Designing a minibinder against bleomycin resistance protein

The target is a bacterial bleomycin resistance protein: MVDRHTFDGPVSGDKPTQLNQSGRNAAAGNGASPQGGFNALVPELDVSDIAASLRFWCDLLGFHIVYDRPAAGFAFLQREGAQVMLCQVNGEWVTGPLERPYGRGINFQIECSDVTVITEALNAAAWPLFRPVKESWYRIGEAESGAREFLVQDPDGYLVRFSQSIGTREVS

The starting minibinder is: SEEDLPPTERFLRIVARGAAVQARDASPEEREEIIKLVSKYMVGTPDPENPEVKRFVELLEEELAK

Predicted structure:
Amino acid sequence: MVDRHTFDGPVSGDKPTQLNQSGRNAAAGNGASPQGGFNALVPELDVSDIAASLRFWCDLLGFHIVYDRPAAGFAFLQREGAQVMLCQVNGEWVTGPLERPYGRGINFQIECSDVTVITEALNAAAWPLFRPVKESWYRIGEAESGAREFLVQDPDGYLVRFSQSIGTREVS
Amino acid sequence: SEEDLPPTERFLRIVARGAAVQARDASPEEREEIIKLVSKYMVGTPDPENPEVKRFVELLEEELAK
Repeated sequence: MVDRHTFDGPVSGDKPTQLNQSGRNAAAGNGASPQGGFNALVPELDVSDIAASLRFWCDLLGFHIVYDRPAAGFAFLQREGAQVMLCQVNGEWVTGPLERPYGRGINFQIECSDVTVITEALNAAAWPLFRPVKESWYRIGEAESGAREFLVQDPDGYLVRFSQSIGTREVS
Repeated sequence: SEEDLPPTERFLRIVARGAAVQARDASPEEREEIIKLVSKYMVGTPDPENPEVKRFVELLEEELAK
């Protein structure tokens, strides 16, 4: 199986940086491994138009490209500990017809340090939330864990739930 | 009813309804900027003749007429 979007990366030598990028030293940019290593689970989303998706996921949601293969319509993204891959739909590995909204029956919970940074960017772009910011508490053993969360759909309808931890409290 | 719409149509109406919140009290120039902003994130090459942009604008106009 050819793995054109794997985290294996193109690095194959002793050079400290990849010179196929104008020769500049990139800290955590293109051609590097993700901060903290690759997650054990990294979803790959088929997208109808990767240029639009990259603008949305990077400009509004605050992801950055860890590495990409533009000719293949592929990018690996990271935001804090969250990692996702975007792939321009090309008919490969398709399990059925794609029709918006994509990703039906799935939502991606993404932990973030501050929901307000994301919601302000979305509002400035006039992009709607699927659900407004809400405080929720979840039972964990003898306590509850709190989060401030909102939901948003990307340009293909993929549902994303951003969750900011707000601590724990005891239950009686 | 909205429940009878195809899933793609229902999604575009959600986007249009969201844009209408800001567009309702906006000047004509500000509405055009809102359309450009939303279109920038909907399609790779946003332009008024893109079918999805046209449909979005139609749905936005419907929302503003309410």

All structures and effects on binding described here are computed rather than measured.

How does L5A+T8V+F11Q+K40Y compare with the starting design, the first parent sequence? The calculation disfavors it and cannot place it reliably. Binder F11 normally rests against target R100, Q153, P155 and G157, and polar glutamine may replace that ring poorly, though any of the substitutions could contribute. The parent sequence stays.

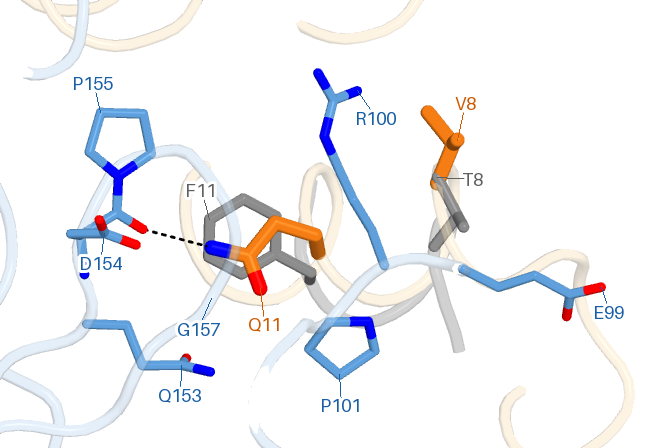
F11Q+T8V near target E99, R100, Q153 and P155, with old side chains gray, new ones orange and target residues blue. The close-ups each come from a single predicted structure, whose polar contacts are dashed; the text counts only contacts that most of the models share.

What does V15S+Q22L+I34M+L37K do? The modelled interface deteriorates sharply, leaving no dependable pose. Leucine cannot supply the side-chain hydrogen bonds that binder Q22 makes with target N123, and L37K puts a charge where the binder meets nonpolar target A125. Either might hurt.

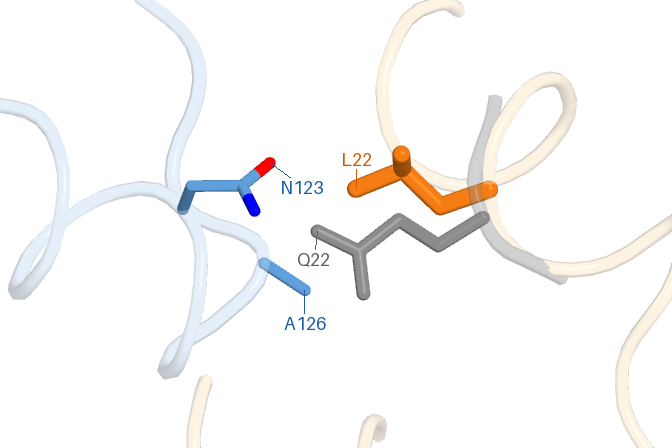
Q22L beside target N123 and A126, with the variant overlaid on the earlier pose.

How does Y41R+V43I+G44Q fare? It is strongly disfavored, and its placement is uncertain. Binder Y41, in helix 2, lies against target R55, F56, D59, L60, A125 and W127. Arginine probably suits this partly hydrophobic patch poorly, and would bring a positive charge near target R55.

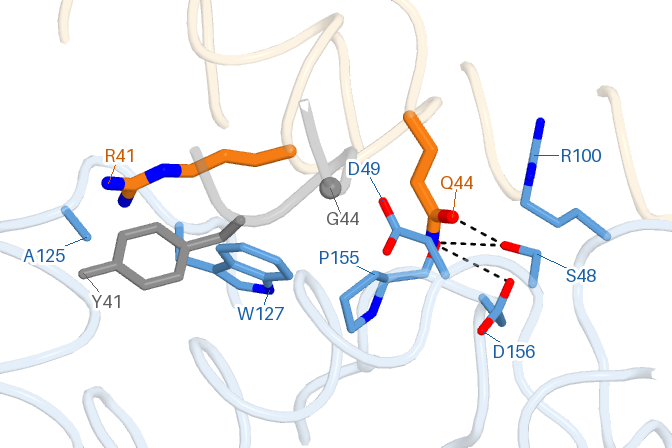
Y41R+G44Q with target D49, R100, A125 and W127.

What follows from F11S+Y41F? A large deterioration follows, with no trustworthy pose. Serine removes the aromatic ring from binder position 11, while phenylalanine at 41 keeps the ring but lacks the hydroxyl. The first is the bigger chemical change, but this round cannot separate them.

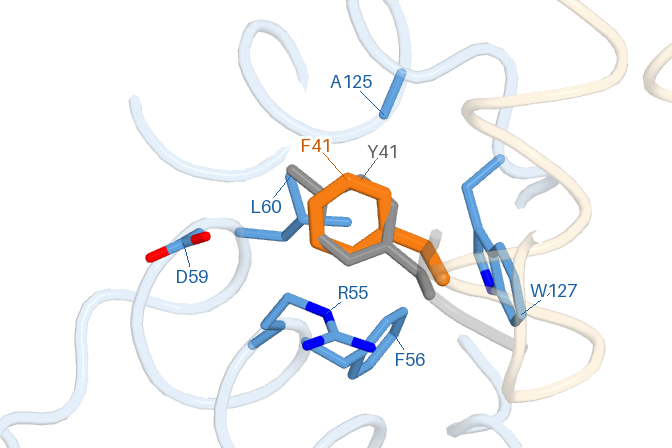
Y41F among target R55, F56, D59, L60 and W127, superimposed on the earlier pose.

Is V15A+I34K favored or disfavored? It is heavily disfavored and cannot be positioned with confidence. Binder V15 only grazes target P128, as binder I34 does target A126, so the contacts explain little. Shrinking one hydrophobic side chain and charging another might disturb the binder's own helix packing.

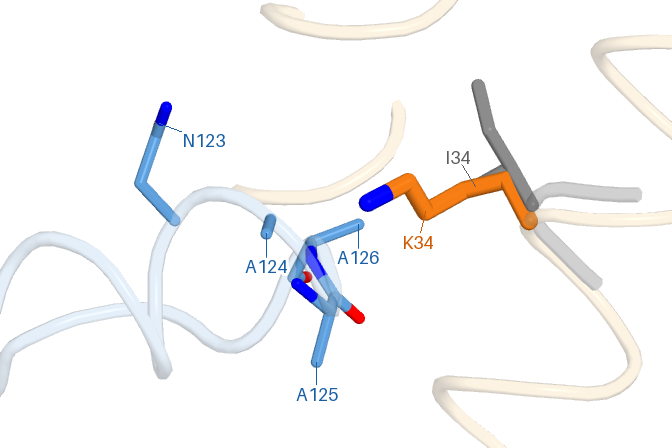
I34K near target N123 through A126, overlaid on the earlier pose.

What happens with V15G+A19L? The modelled interface deteriorates greatly, and the pose is unresolved. These helix 1 positions make only light contact, with target P128 and A126 respectively. Glycine removes the side chain and tends to destabilize helices, making V15G a plausible cause.

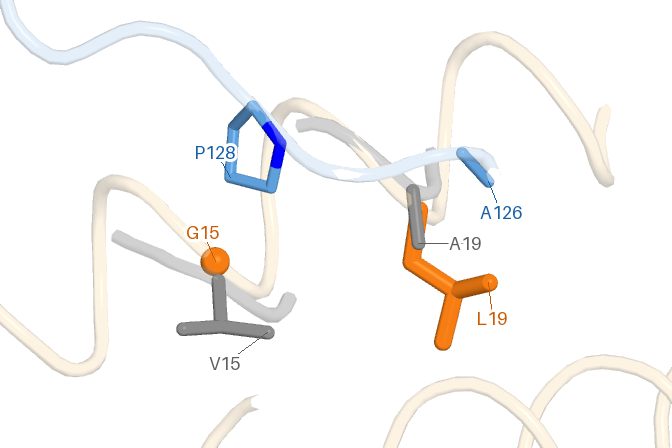
V15G+A19L beside target A126 and P128.

How does the calculation treat Q22I+G44Y? It strongly disfavors the pair and finds no reliable arrangement. Isoleucine lacks the polar group that bonds to target N123. Binder G44, in a loop, hydrogen-bonds through its backbone to target D49 and R55, and bulky tyrosine may obstruct that close approach.

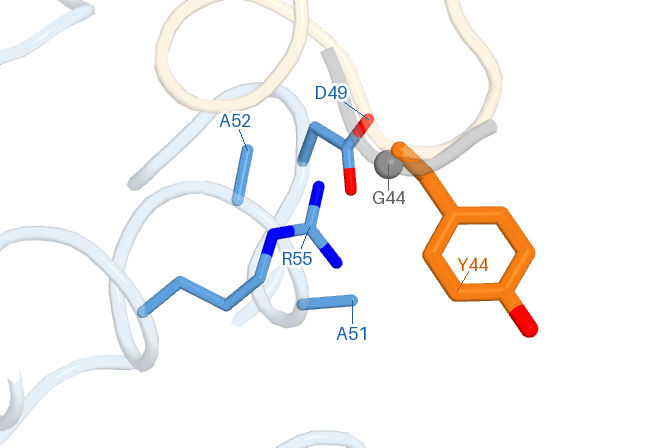
G44Y near target D49, A51, A52 and R55.

Where does I14Y+E52K lead? It leads to a much poorer modelled interface with no settled pose. Binder E52, in helix 3, forms a salt bridge with target R100, so lysine could turn attraction into repulsion. Tyrosine also adds bulk where binder I14 brushes target P128 and Q153.

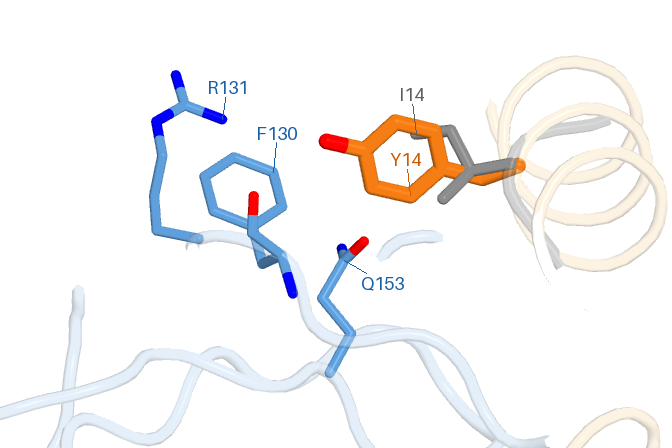
I14Y near target F130, R131 and Q153, superimposed on the earlier pose.

What is the effect of F11Y+I14R+Q22R? The variant is strongly disfavored, and its contacts cannot be read reliably. Helix 1 gains two long, positive side chains and a hydroxyl on its packed ring, so crowding or repulsion from target arginines may be involved. The starting design remains the parent sequence.

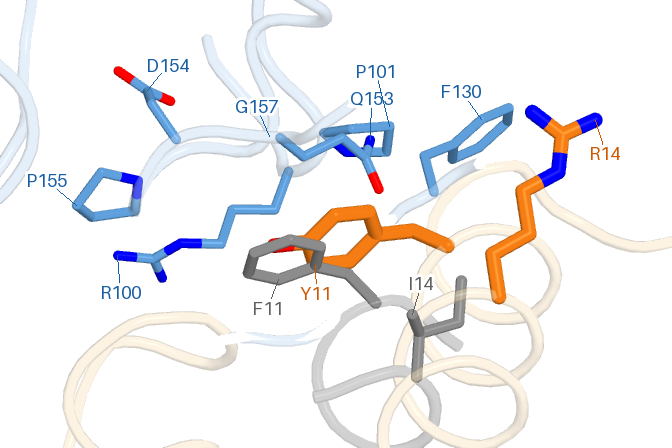
F11Y+I14R with target R100, F130, Q153 and P155.

How does P6S+V15M compare? The modelled interface improves, and both substitutions enter the parent sequence. Where valine only skimmed target P128, the longer M15 packs against target W127 and P128. Binder position 6 makes no lasting contact before or after, so methionine's hydrophobic reach is the likelier explanation. The gain comes although binder F11 loses target Q153 and G157, and binder V38 loses target W127.

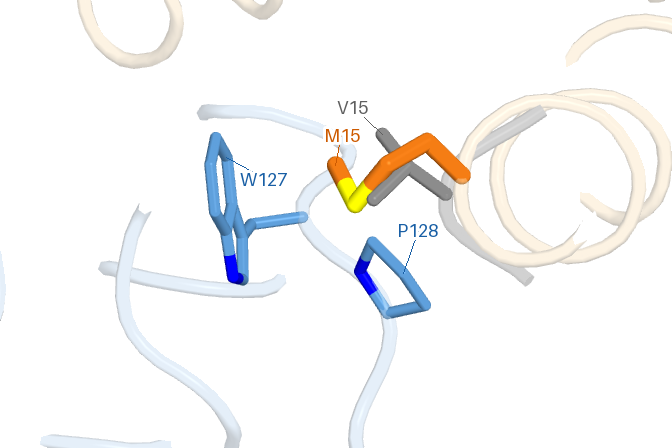
V15M beside target W127 and P128.

What comes of F11A+Q22P+V38W+E52L? The calculation disfavors it by a wide margin and yields no credible pose. The substitutions remove the ring lying on target R100 and P155, the hydrogen bonds to target N123 and the salt bridge to target R100. Proline may also distort helix 1, and tryptophan may crowd target A126.

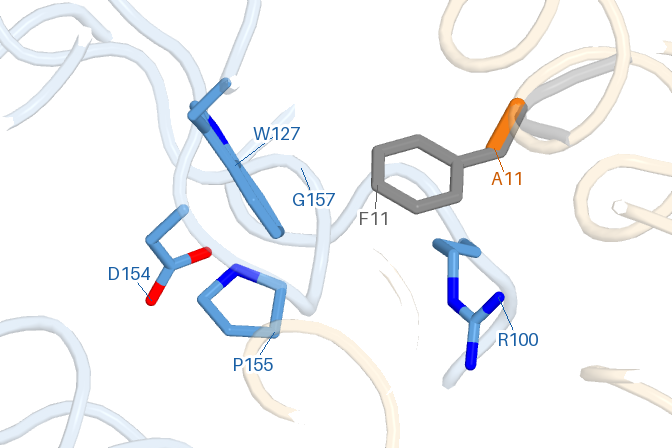
F11A near target R100, W127 and P155, overlaid on the earlier pose.

Which way does P7D+K40Y+M42L move the modelled interface? It improves, and this variant becomes the parent sequence. Binder D7 forms a salt bridge with target R104 and a backbone hydrogen bond to target E99, perhaps offsetting the nearness of E99's like charge. Binder L42 packs against target W127, which methionine hardly reached, and binder Y40 keeps lysine's contacts with target R55. Binder F11 and V38 also regain their lost packing. No single substitution can claim the credit.

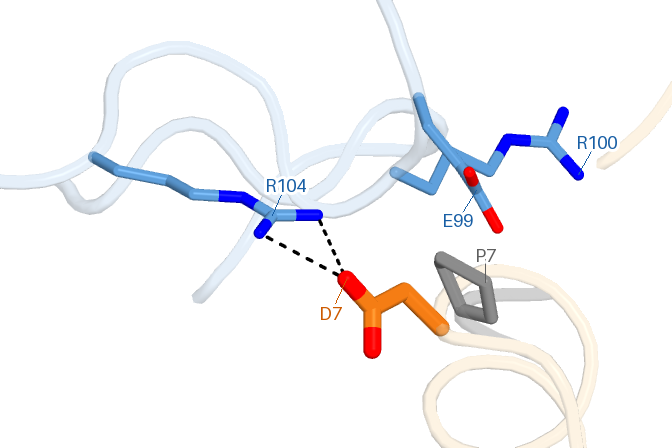
P7D with target E99, R100 and R104.

How does I14N+Y41N+L42I fare? It is strongly disfavored, and the pose shifts. Binder N41 bonds to the backbone of target A125 and still meets W127, but gives up tyrosine's packing on target R55, F56, D59 and L60. New contacts, from binder N14 to target F130 and from the binder I42 backbone to target R100, apparently do not compensate.

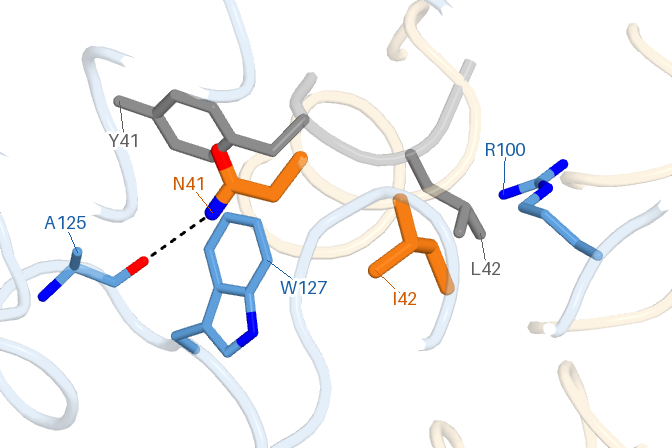
Y41N+L42I near target R100, A125 and W127, with the old binder overlaid on the new pose.

What does Y41F+L42M+G44W bring? The modelled interface deteriorates severely, with no dependable placement. Binder position 41 loses its hydroxyl, position 42 gives up the leucine against target W127, and tryptophan fills the loop position bonded to target D49 and R55. That bulk is a reasonable suspect, though the hydroxyl may matter too.

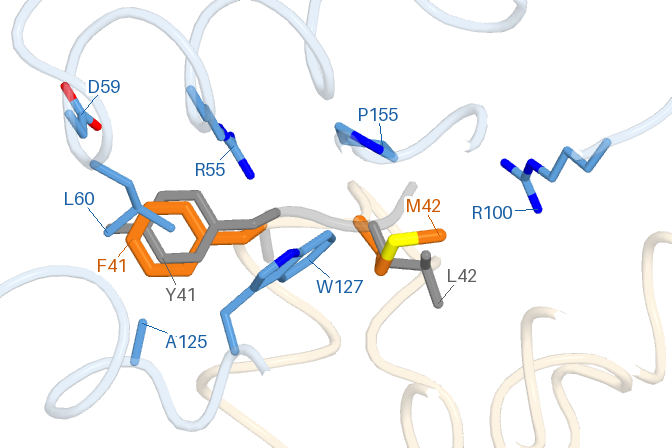
Y41F+L42M among target R55, D59, L60, W127 and P155.

How is D7W+M15V+V38I judged? The calculation disfavors it. Binder W7 spreads over target R100, P101, Q153, D156 and G157, but the salt bridge to target R104 goes, and binder F11 leaves target R100, Q153 and P155. The two rings may compete for one surface. Binder positions 15 and 38 also lose contact with target W127.

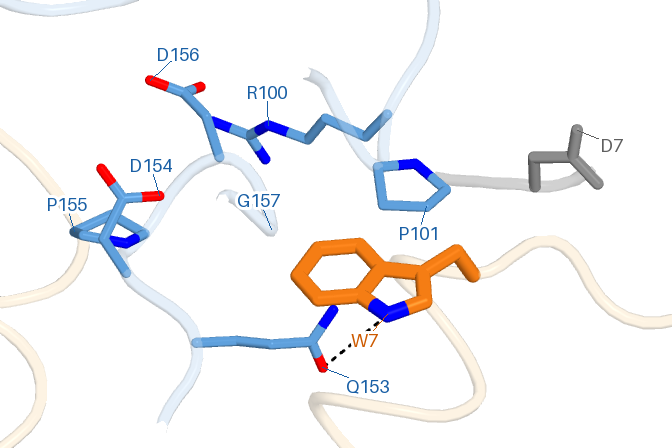
D7W with target R100, P101, Q153, D156 and G157.

What happens with I14A+A19L+Q22K+I34M? It is favored, and all four substitutions join the parent sequence. Binder K22 keeps a hydrogen bond to target N123, K22 and M34 rest on target A126, L19 stays peripheral and A14 makes no steady contact. Elsewhere, binder T8 gains a backbone bond with target R100 and binder F11 adds target P101 and D156, while binder positions 40, 43 and 44 lose backbone bonds to target R55 or D49. Smaller A14 may let helix 1 settle closer, but these mixed changes give no clear cause.

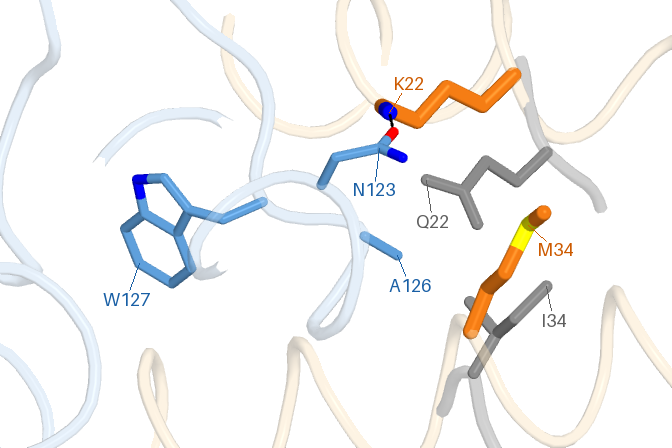
Q22K+I34M beside target N123, A126 and W127.

How does the modelled interface respond to L37F+L42S+V43E? It deteriorates greatly, and the pose becomes uncertain. Serine cannot match the hydrophobic packing of binder L42 on target W127 and P155. Glutamate may be repelled by nearby target D49, and phenylalanine adds bulk against target A125.

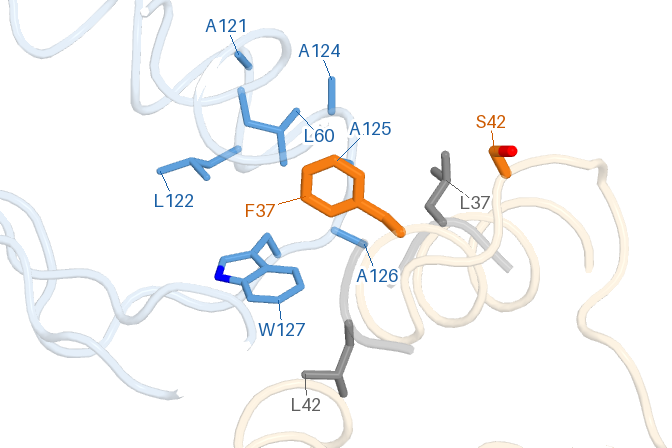
L37F+L42S near target L60, A125 and W127, superimposed on the earlier pose.

What does the calculation make of D7P+F11A? It strongly disfavors the pair. Binder P7 touches target E99 but forms no salt bridge with R104, and binder A11 keeps only target R100 from the ring's broad footprint. Binder T8 also loses its backbone bond to target E99. Lost charge pairing and lost packing probably both contribute.

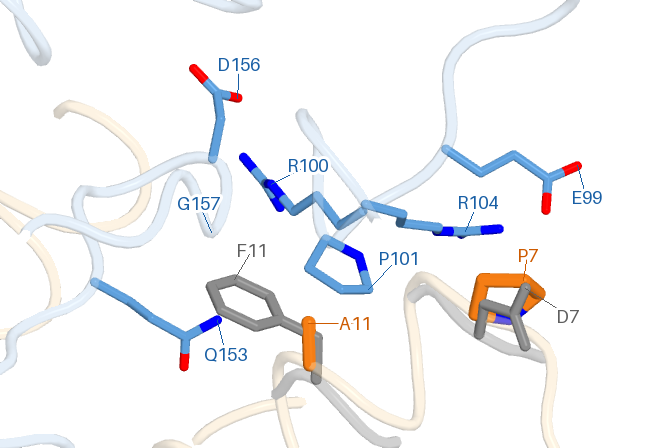
D7P+F11A with target E99, R100, P101 and R104.

How does L37F+G44A compare? The modelled interface deteriorates, so the parent sequence stays. Binder F37 meets target A125 just as leucine did, while binder A44 switches its backbone bond from target R55 to D49. Binder Y40 and V43 regain backbone bonds to target R55, but Y40 loses its other hydrogen bond there and binder K22 no longer packs on target A126. These trades do not clearly explain the result.

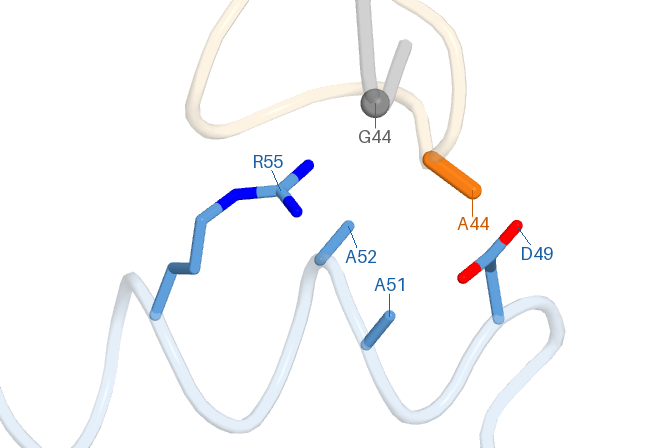
G44A near target D49, A51, A52 and R55.

The best design, strongly favored over the start, carries P6S+P7D+I14A+V15M+A19L+Q22K+I34M+K40Y+M42L and has a confidently predicted interface: SEEDLSDTERFLRAMARGLAVKARDASPEEREEMIKLVSYYLVGTPDPENPEVKRFVELLEEELAK

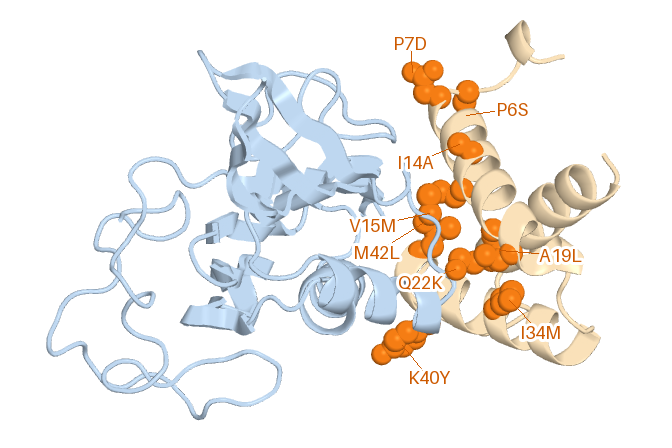
The final complex, with the target pale blue, the binder pale orange and side chains that differ from the start as orange spheres.

Because every round combines substitutions, the preferences at single positions are inferences. The predictions favor two aromatic anchors on the binder: F11 on the target surface around R100, P101 and P155, and Y41 on the patch formed by target R55, F56, D59, L60, A125 and W127. They also favor medium-sized hydrophobic side chains, binder M15, M34, L37, V38 and L42, covering target A125 through P128. Polar contacts complete the interface: an acidic binder residue at 7 for target R104, backbone bonds from binder T8 to target E99 and R100, a hydrogen-bond donor such as lysine or glutamine at 22 for target N123, and binder Y40 and G44 bonding to target R55.

The predictions argue against replacing either anchor, even with a similar ring, and against shrinking position 15, putting a side chain on G44, placing large or polar residues at 14, introducing polar ones at 37 or 42, or adding a bulky ring at 7 that may displace F11.